# Antibody variants against a HigA family antidote protein

The starting design is an antibody Fv that sits on a largely helical surface of its target, a bacterial addiction module antidote protein of the HigA family.

Target sequence: MTINRNELSQLDFTDVADPAAPQQRPIHPGEILLEDFMKPLRLSASALAIALGVPAPRINDIVRERRAVTPGTALRLARYFGTSPEFWMGLQISYDLKIAAMAEAVALERISPIAA

Starting design: VH: QVQLVQSGAEVKKPGSSVKVSCKASGYSFSEGNISWVRQAPGQGLEYLGYILSDGIGKNYNDKFKGRVTITADKSTSTAYMELSSLRSEDTAVYYCARKIGFWGKPEIMVWGQGTMVTVSS VL: DVVMTQSPLSLPVTLGQPASISCRSSQSLQEYYRFINLYWFQQRPGQSPRRLIYKVSNLASGVPDRFSGSGSGTDFTLKISRVEAEDVGVYYCMQEFAVTWTFGQGTKLEIK

Modelled complex:
Amino acid sequence: MTINRNELSQLDFTDVADPAAPQQRPIHPGEILLEDFMKPLRLSASALAIALGVPAPRINDIVRERRAVTPGTALRLARYFGTSPEFWMGLQISYDLKIAAMAEAVALERISPIAA
Amino acid sequence: QVQLVQSGAEVKKPGSSVKVSCKASGYSFSEGNISWVRQAPGQGLEYLGYILSDGIGKNYNDKFKGRVTITADKSTSTAYMELSSLRSEDTAVYYCARKIGFWGKPEIMVWGQGTMVTVSS
Amino acid sequence: DVVMTQSPLSLPVTLGQPASISCRSSQSLQEYYRFINLYWFQQRPGQSPRRLIYKVSNLASGVPDRFSGSGSGTDFTLKISRVEAEDVGVYYCMQEFAVTWTFGQGTKLEIK
Repeated sequence: MTINRNELSQLDFTDVADPAAPQQRPIHPGEILLEDFMKPLRLSASALAIALGVPAPRINDIVRERRAVTPGTALRLARYFGTSPEFWMGLQISYDLKIAAMAEAVALERISPIAA
Repeated sequence: QVQLVQSGAEVKKPGSSVKVSCKASGYSFSEGNISWVRQAPGQGLEYLGYILSDGIGKNYNDKFKGRVTITADKSTSTAYMELSSLRSEDTAVYYCARKIGFWGKPEIMVWGQGTMVTVSS
Repeated sequence: DVVMTQSPLSLPVTLGQPASISCRSSQSLQEYYRFINLYWFQQRPGQSPRRLIYKVSNLASGVPDRFSGSGSGTDFTLKISRVEAEDVGVYYCMQEFAVTWTFGQGTKLEIK
């Protein structure tokens, strides 16, 4: 697999990497899947699960934000919706970093950056 | 090798409906999605709607609320766009377009040749 | 709703000179969508649109390398390094958000 460097450079991590930047709420890939794909297309979780060849609970858990989008799921979503797999994985990476940064803020502040 | 062939030009009366077909070849219908776009004479491109390759998921531009119906027939590899309650401002060339994304390969995009729809009294 | 605004709407250019077309989104979709799926299309008189650029800066197959795309955030640019007579036509930017396409108004490129 070759990752598109332009897609990586378009990801915005400013609010995670720079504490002074405006904070954005963590956006789970399940919210994007539900609000921007399934609802506009009138797709139920059951219909999508059938189309992707996966169990319906997997889709339900993702849209309820209880389950991460894995690479296998990202590949299936990409093929079905005509997106890149990197779109879905990028959403997951951004979400995971924001959640981890919030959960580990105190521990991270104890780490001294290497001076220039 | 991927082609989208649309139905021929139509002349319609106000208040009637038109149904434009878009036949796909070179790839299976299930491997790509069909979008519909129109262009009034001398004007820009305007999005009408989208249908997933399995014919199930559909999205419509809210501007055309209730007047646009997009369907698909997998057995003939053909998508259809129907616009009802036609008005003179619906005079336009109607295009279908297909985007096919493959993991690890360049994305393919193909446009149909366009279908002129003229609405006149 | 997102609006794509192109500038200029009319672009007379001397043959052999560079050209630049701007496309601006009324609001960023990056808050929900980490990859910008922005296209540039060329439409020659009497023809269907032809894709020039996809995903901001990737040149479509068969498109001359005198065309280039750039941009980030809400601001995007199509450049032609040296305009040729065959470049006459209307150029559109288009942003794909999820399953919806939103076009700019178009920029008519003419040889001066």

No experiment stands behind these structures or binding outcomes; all are computed predictions. Numbering is sequential along each chain, and binder residues are marked heavy or light.

Heavy L52, in CDR-H2, rests against target L41, Y80 and F81. Heavy D54 hydrogen-bonds to target Y80, and heavy N33 to the backbone of target F81. From CDR-H3, heavy W103 covers target L75 and P85. The aromatic residues of CDR-L1 lie around target I32 and F87, while CDR-L3 meets target D36, F37 and L41.

Each candidate is built on, and compared with, the best design so far, called the reference.

## Light Y33R + light N58K

Predicted binding under light Y33R + N58K is preserved. The pose shifts: light residue 33 leaves target F87 for target I32 and a salt bridge with D36, and light F35 loses target E86. Light residue 58 has no stable contact before or after. Gains and losses may cancel, and neither change is kept.

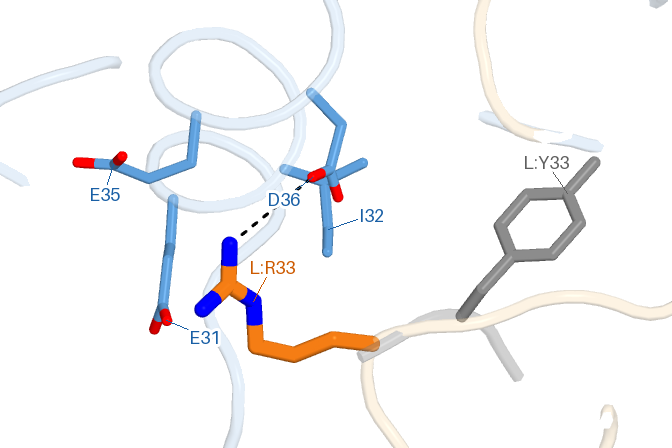
Light Y33R is shown near target E31, I32, E35 and D36, with the old binder overlaid on the new pose, the old side chain gray, the new one orange and target residues blue. Throughout, dashed lines are the polar contacts of just the one model drawn; the text goes by what most predictions agree on, which may be fewer bonds.

## Heavy G101Q + light Y32R

Once heavy G101Q + light Y32R is in the sequence, predicted affinity is higher. The glutamine reaches target T83 and S84, where glycine has no lasting contact. The arginine gives up the tyrosine's packing against target I27 and I32. The added CDR-H3 contact is a plausible cause, but neither change is tested alone. Both enter the reference.

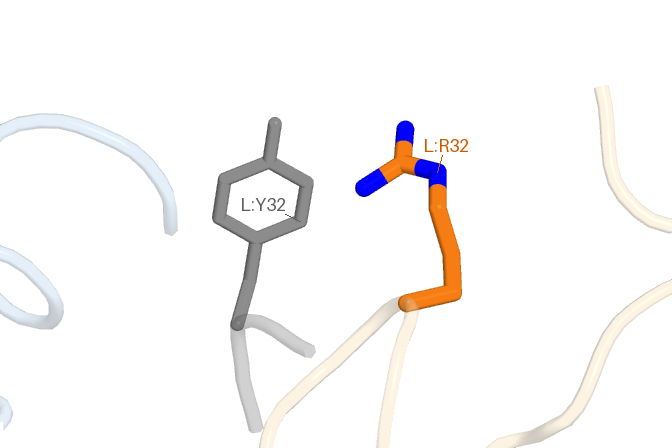
Light Y32R is shown with the old binder overlaid on the new pose and no target residue close enough to draw.

## Heavy L52W + heavy W103K

Heavy L52W + W103K strongly disfavors binding in the prediction. No reliable pose emerges, so only the old contacts offer clues. Tryptophan may crowd the leucine's place against target Y80 and F81, while lysine brings a charge to nonpolar target L75 and P85. The reference stands.

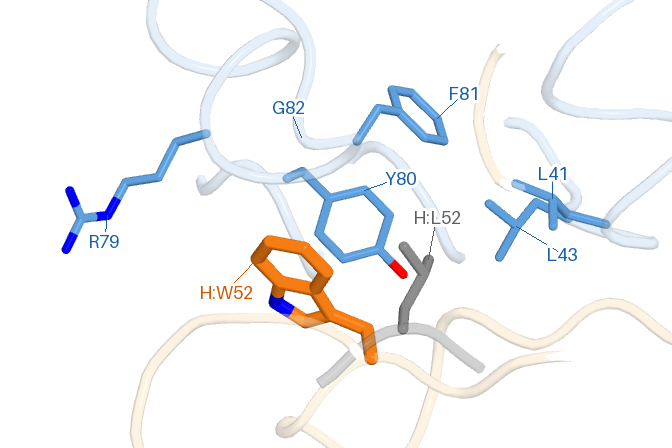
Heavy L52W is shown near target L41, L43, Y80 and F81.

## Heavy G57F + heavy K99Y

Heavy G57F + K99Y is expected to make a far looser binder. In the reference, the glycine grazes target L41 and L43, and the lysine grazes target G82. The rings may not fit, but the candidate's pose is too uncertain to tell. Both changes are dropped.

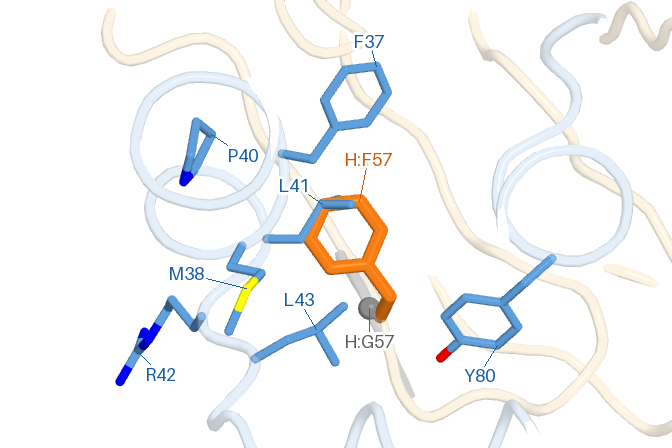
Heavy G57F is overlaid on the earlier pose, near target P40, L41, L43 and Y80.

## Light V56I

If light V56I goes ahead, the reference is predicted to be outperformed. The slightly larger CDR-L2 side chain just brushes target Q10, whereas valine has no stable contact. Elsewhere, heavy W103 gains target M1 and light R34 forms a salt bridge with target D15, so the benefit may be indirect. The change is carried forward.

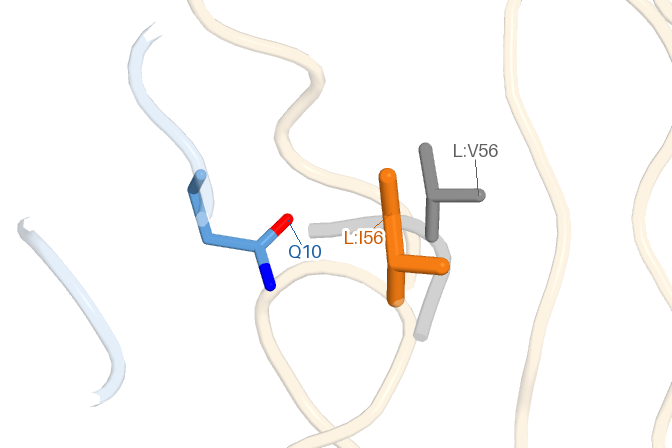
Light V56I is shown beside target Q10.

## Heavy Y50L

The heavy Y50L variant is predicted to bind better. Tyrosine lies against target L41 and hydrogen-bonds to the backbone of target F81, while leucine only skims L41. Light F35 also loses target Q10, and light K55 loses target E7. These losses do not explain the improvement. The candidate becomes the reference.

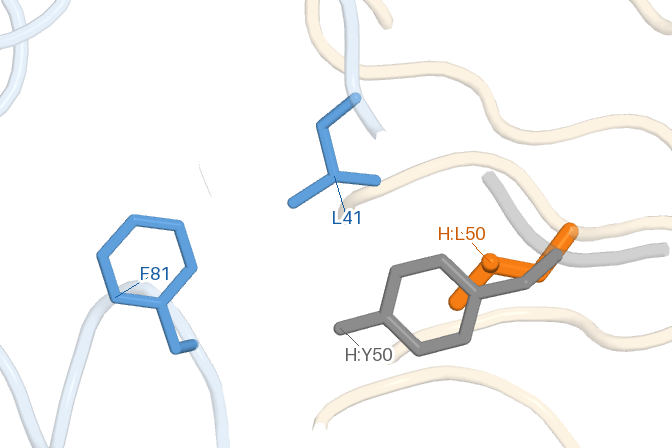
Heavy Y50L is shown with target L41 and F81.

## Light Y33M

Computed binding under light Y33M is impaired. In this reference, the tyrosine touches target I32, D36 and F87 and hydrogen-bonds to D36. Methionine keeps the nonpolar partners but has no hydroxyl for the aspartate, which may explain the decline. Light R34 also loses its hydrogen bond to target S94, and new contacts from heavy K99 and light R32 apparently do not compensate. Tyrosine stays.

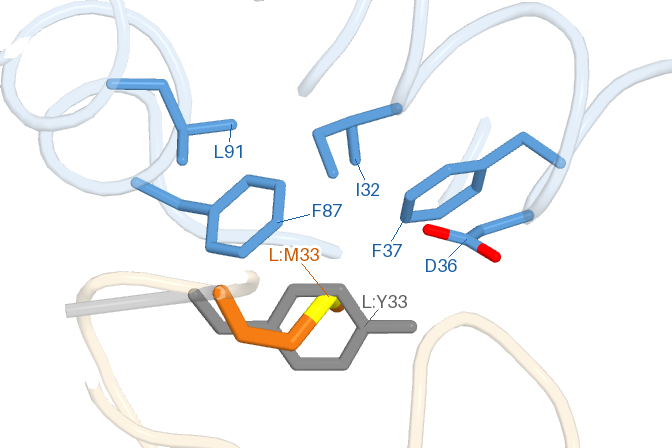
Light Y33M is shown among target I32, D36, F37 and F87.

## Heavy W103F

With heavy W103F in the sequence, predicted affinity is essentially unchanged. Phenylalanine still covers target L75 and P85. Lacking the indole NH, it loses the hydrogen bond to target E86, but it picks up target M1, T2 and I3. Either ring seems to serve this patch, and the reference keeps tryptophan.

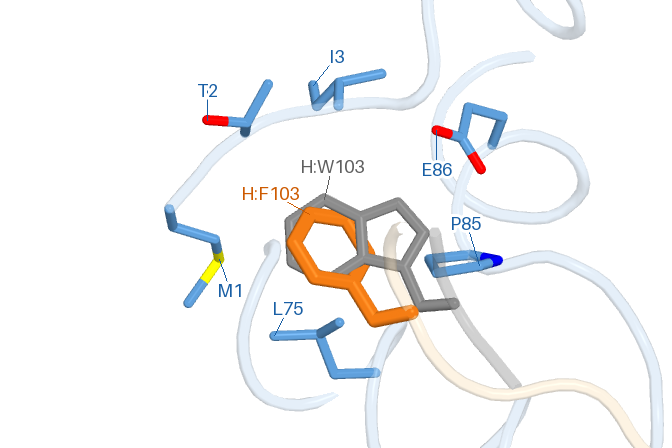
Heavy W103F is shown with target M1, T2, I3, L75, P85 and E86.

## Heavy L52F + heavy F102W

Heavy L52F + F102W is predicted to disfavor binding. Heavy residue 52 still meets target L41, Y80 and F81, but heavy W102 scarcely reaches target R79, against which the original phenylalanine rests. Either larger side chain could fit less well, and the pair cannot tell us which. Neither is kept.

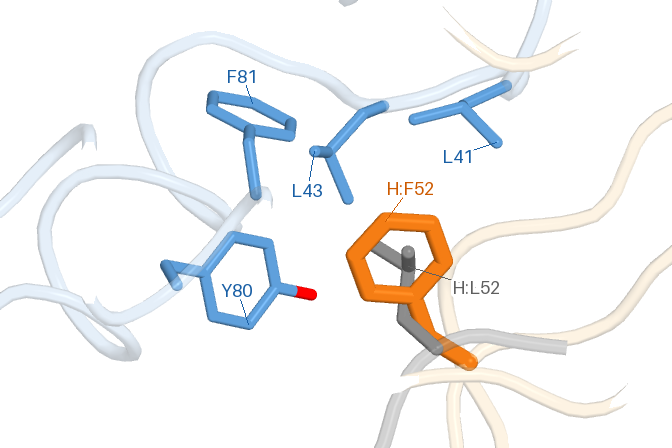
Heavy L52F is shown against target L41, L43, Y80 and F81.

## Heavy L52K

Heavy L52K is expected to make a looser binder than the reference. Lysine still touches target Y80 and adds a hydrogen bond to its backbone, but loses target L41 and F81. That bond probably cannot repay the lost hydrophobic packing and the cost of partly burying a charge. Leucine stays.

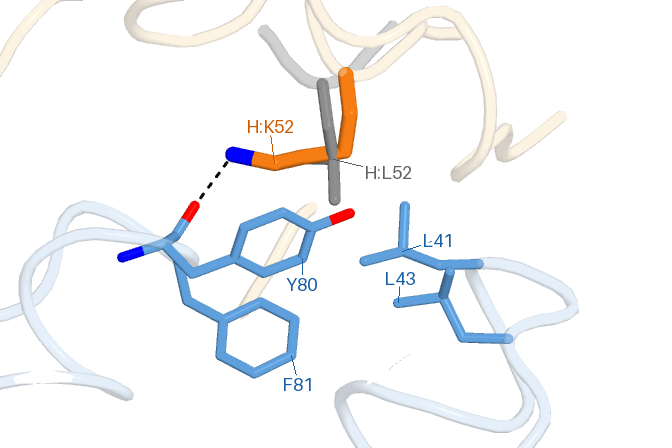
Heavy L52K is shown with target L41, L43, Y80 and F81.

## Light E31M

If light E31M is made, the reference is matched in predicted binding. Methionine retains the contact with target Q24 and adds target D15, while light N58 gains a hydrogen bond to target Q10. A nonpolar side chain may earn little against such polar partners. The change is not kept.

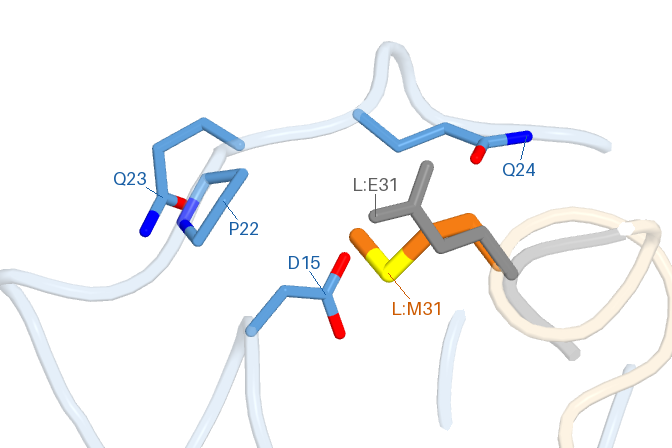
Light E31M is shown near target D15, P22, Q23 and Q24.

## Light Q30R

The light Q30R variant is predicted to bind about the same. Arginine turns a glancing contact with target D12 into packing and a salt bridge. Charged groups must shed water to pair, which may cancel the benefit here. The reference stands.

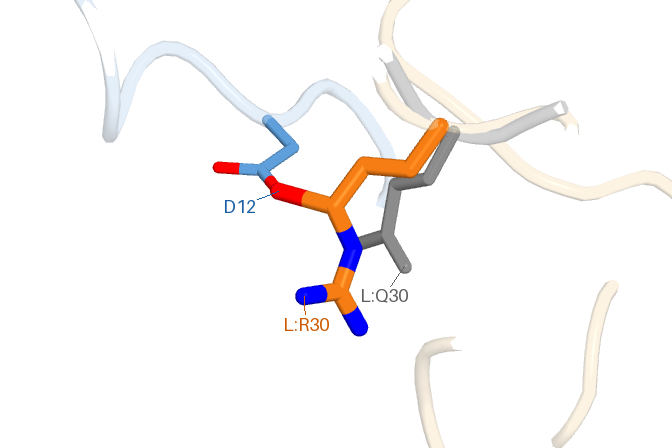
Light Q30R is shown beside target D12.

## Heavy N33D + heavy I56V

Predicted binding under heavy N33D + I56V is severely impaired, and no dependable pose is found. In the reference, the asparagine hydrogen-bonds to the backbone of target F81, while the isoleucine only brushes target L43 and Y80. An aspartate side chain cannot donate to a backbone carbonyl, making it the likelier culprit, though it is not tested alone. Both changes are dropped.

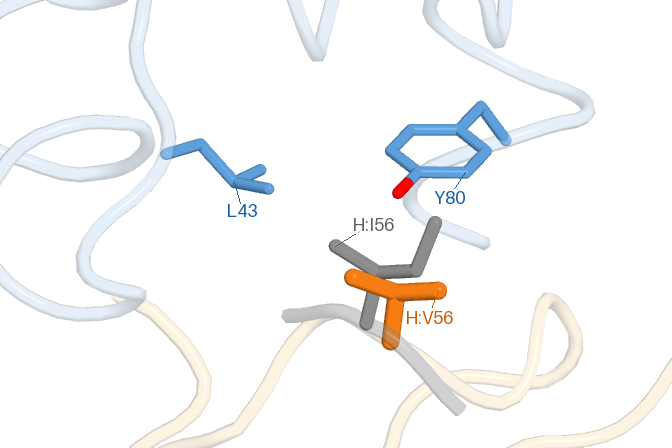
Heavy I56V is overlaid on the earlier pose, near target L43 and Y80.

## Heavy L52M + heavy K99Y

Once heavy L52M + K99Y is in place, computed affinity is lower. Methionine keeps target L41, Y80 and F81, and tyrosine, like lysine, just grazes target G82. The contacts leave the decline unexplained, and the reference is unchanged.

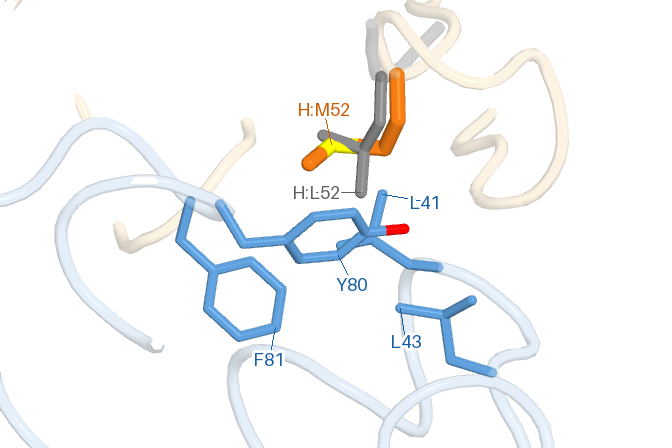
Heavy L52M is shown among target L41, L43, Y80 and F81.

## Heavy G57T + light R34L

Heavy G57T + light R34L has a neutral influence on predicted binding. Threonine settles against target L41 and L43 and hydrogen-bonds to target Y80, but heavy L52, K58 and N59 lose contacts around target P40 and L41. Leucine trades the arginine's polar bonds with target D12, D15 and S94 for packing against target L91, and removes a positive charge near target K98. The exchanges appear to balance, and neither change is kept.

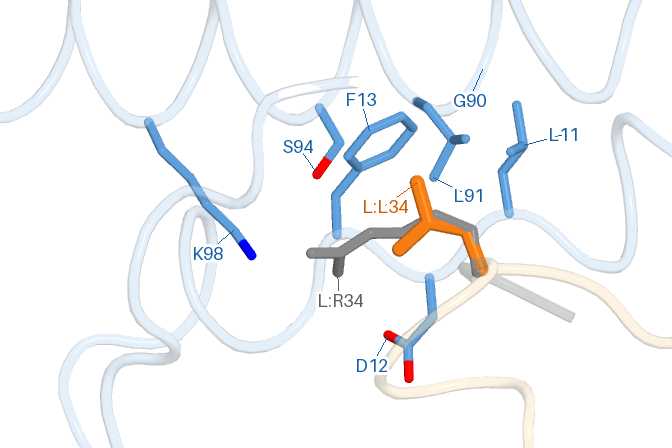
Light R34L is shown near target D12, L91, S94 and K98.

## Heavy F102Q

Heavy F102Q is expected to make the binder neither tighter nor looser. Glutamine loses the ring's contact with target R79 and finds no lasting replacement, which suggests that this contact contributes little. The reference keeps phenylalanine.

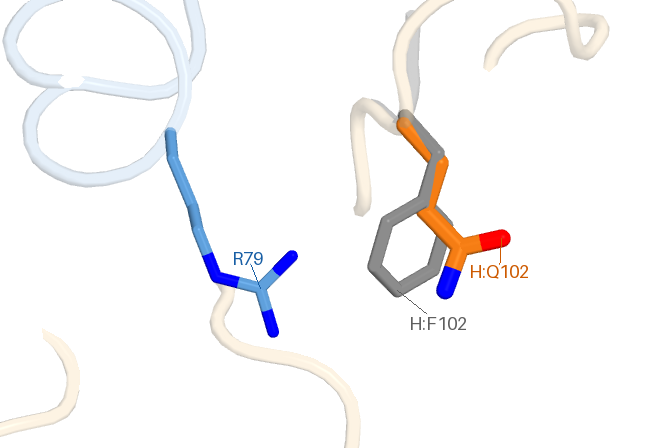
Heavy F102Q is shown beside target R79.

## The resulting design

The best design in the series carries heavy Y50L + heavy G101Q + light Y32R + light V56I. It is predicted to bind far better than the start, with moderate confidence in the modelled interface.

Final design: VH: QVQLVQSGAEVKKPGSSVKVSCKASGYSFSEGNISWVRQAPGQGLEYLGLILSDGIGKNYNDKFKGRVTITADKSTSTAYMELSSLRSEDTAVYYCARKIQFWGKPEIMVWGQGTMVTVSS VL: DVVMTQSPLSLPVTLGQPASISCRSSQSLQERYRFINLYWFQQRPGQSPRRLIYKISNLASGVPDRFSGSGSGTDFTLKISRVEAEDVGVYYCMQEFAVTWTFGQGTKLEIK

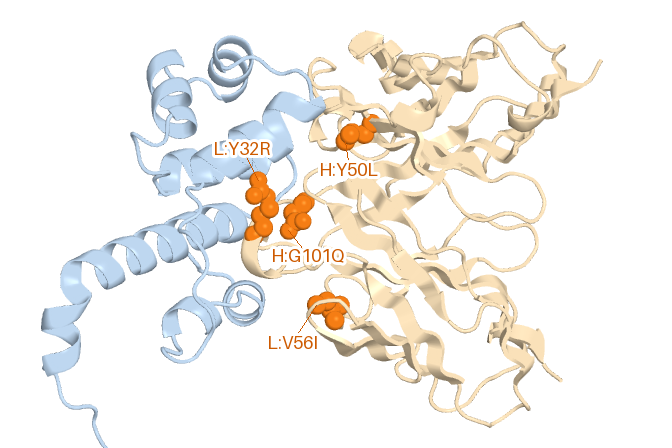
The whole final complex is shown with the target pale blue, the binder pale orange and side chains that differ from the start as orange spheres.

## What this target wants from a binder

The predictions favor hydrophobic packing bordered by hydrogen bonds. Against target L41, Y80 and F81, they favor leucine at heavy 52: lysine fares worse alone, as do methionine, phenylalanine and tryptophan in paired changes. Around it, heavy N33, K58 and N59 bond to the target backbone, heavy D54 bonds to target Y80, and nonpolar light A98 and V99 cover target F37. Target L75 and P85 accept tryptophan or phenylalanine at heavy 103. Light 33 appears to suit a side chain that can both pack and offer a polar partner to target D36.

The predictions also favor leucine over tyrosine at heavy 50, isoleucine over valine at light 56, and heavy Q101 together with light R32. In the final model, that glutamine rests on target T83 and that arginine forms salt bridges with target E31 and D36.

Light 30 and 31 and heavy 102 each tolerate a substitution without predicted gain, so a contact added or lost need not matter. The predictions argue most strongly against heavy L52W + W103K, heavy G57F + K99Y and heavy N33D + I56V. Although these pairs isolate no single cause, they suggest avoiding large rings or new charges around the target's L41, Y80 and F81 patch.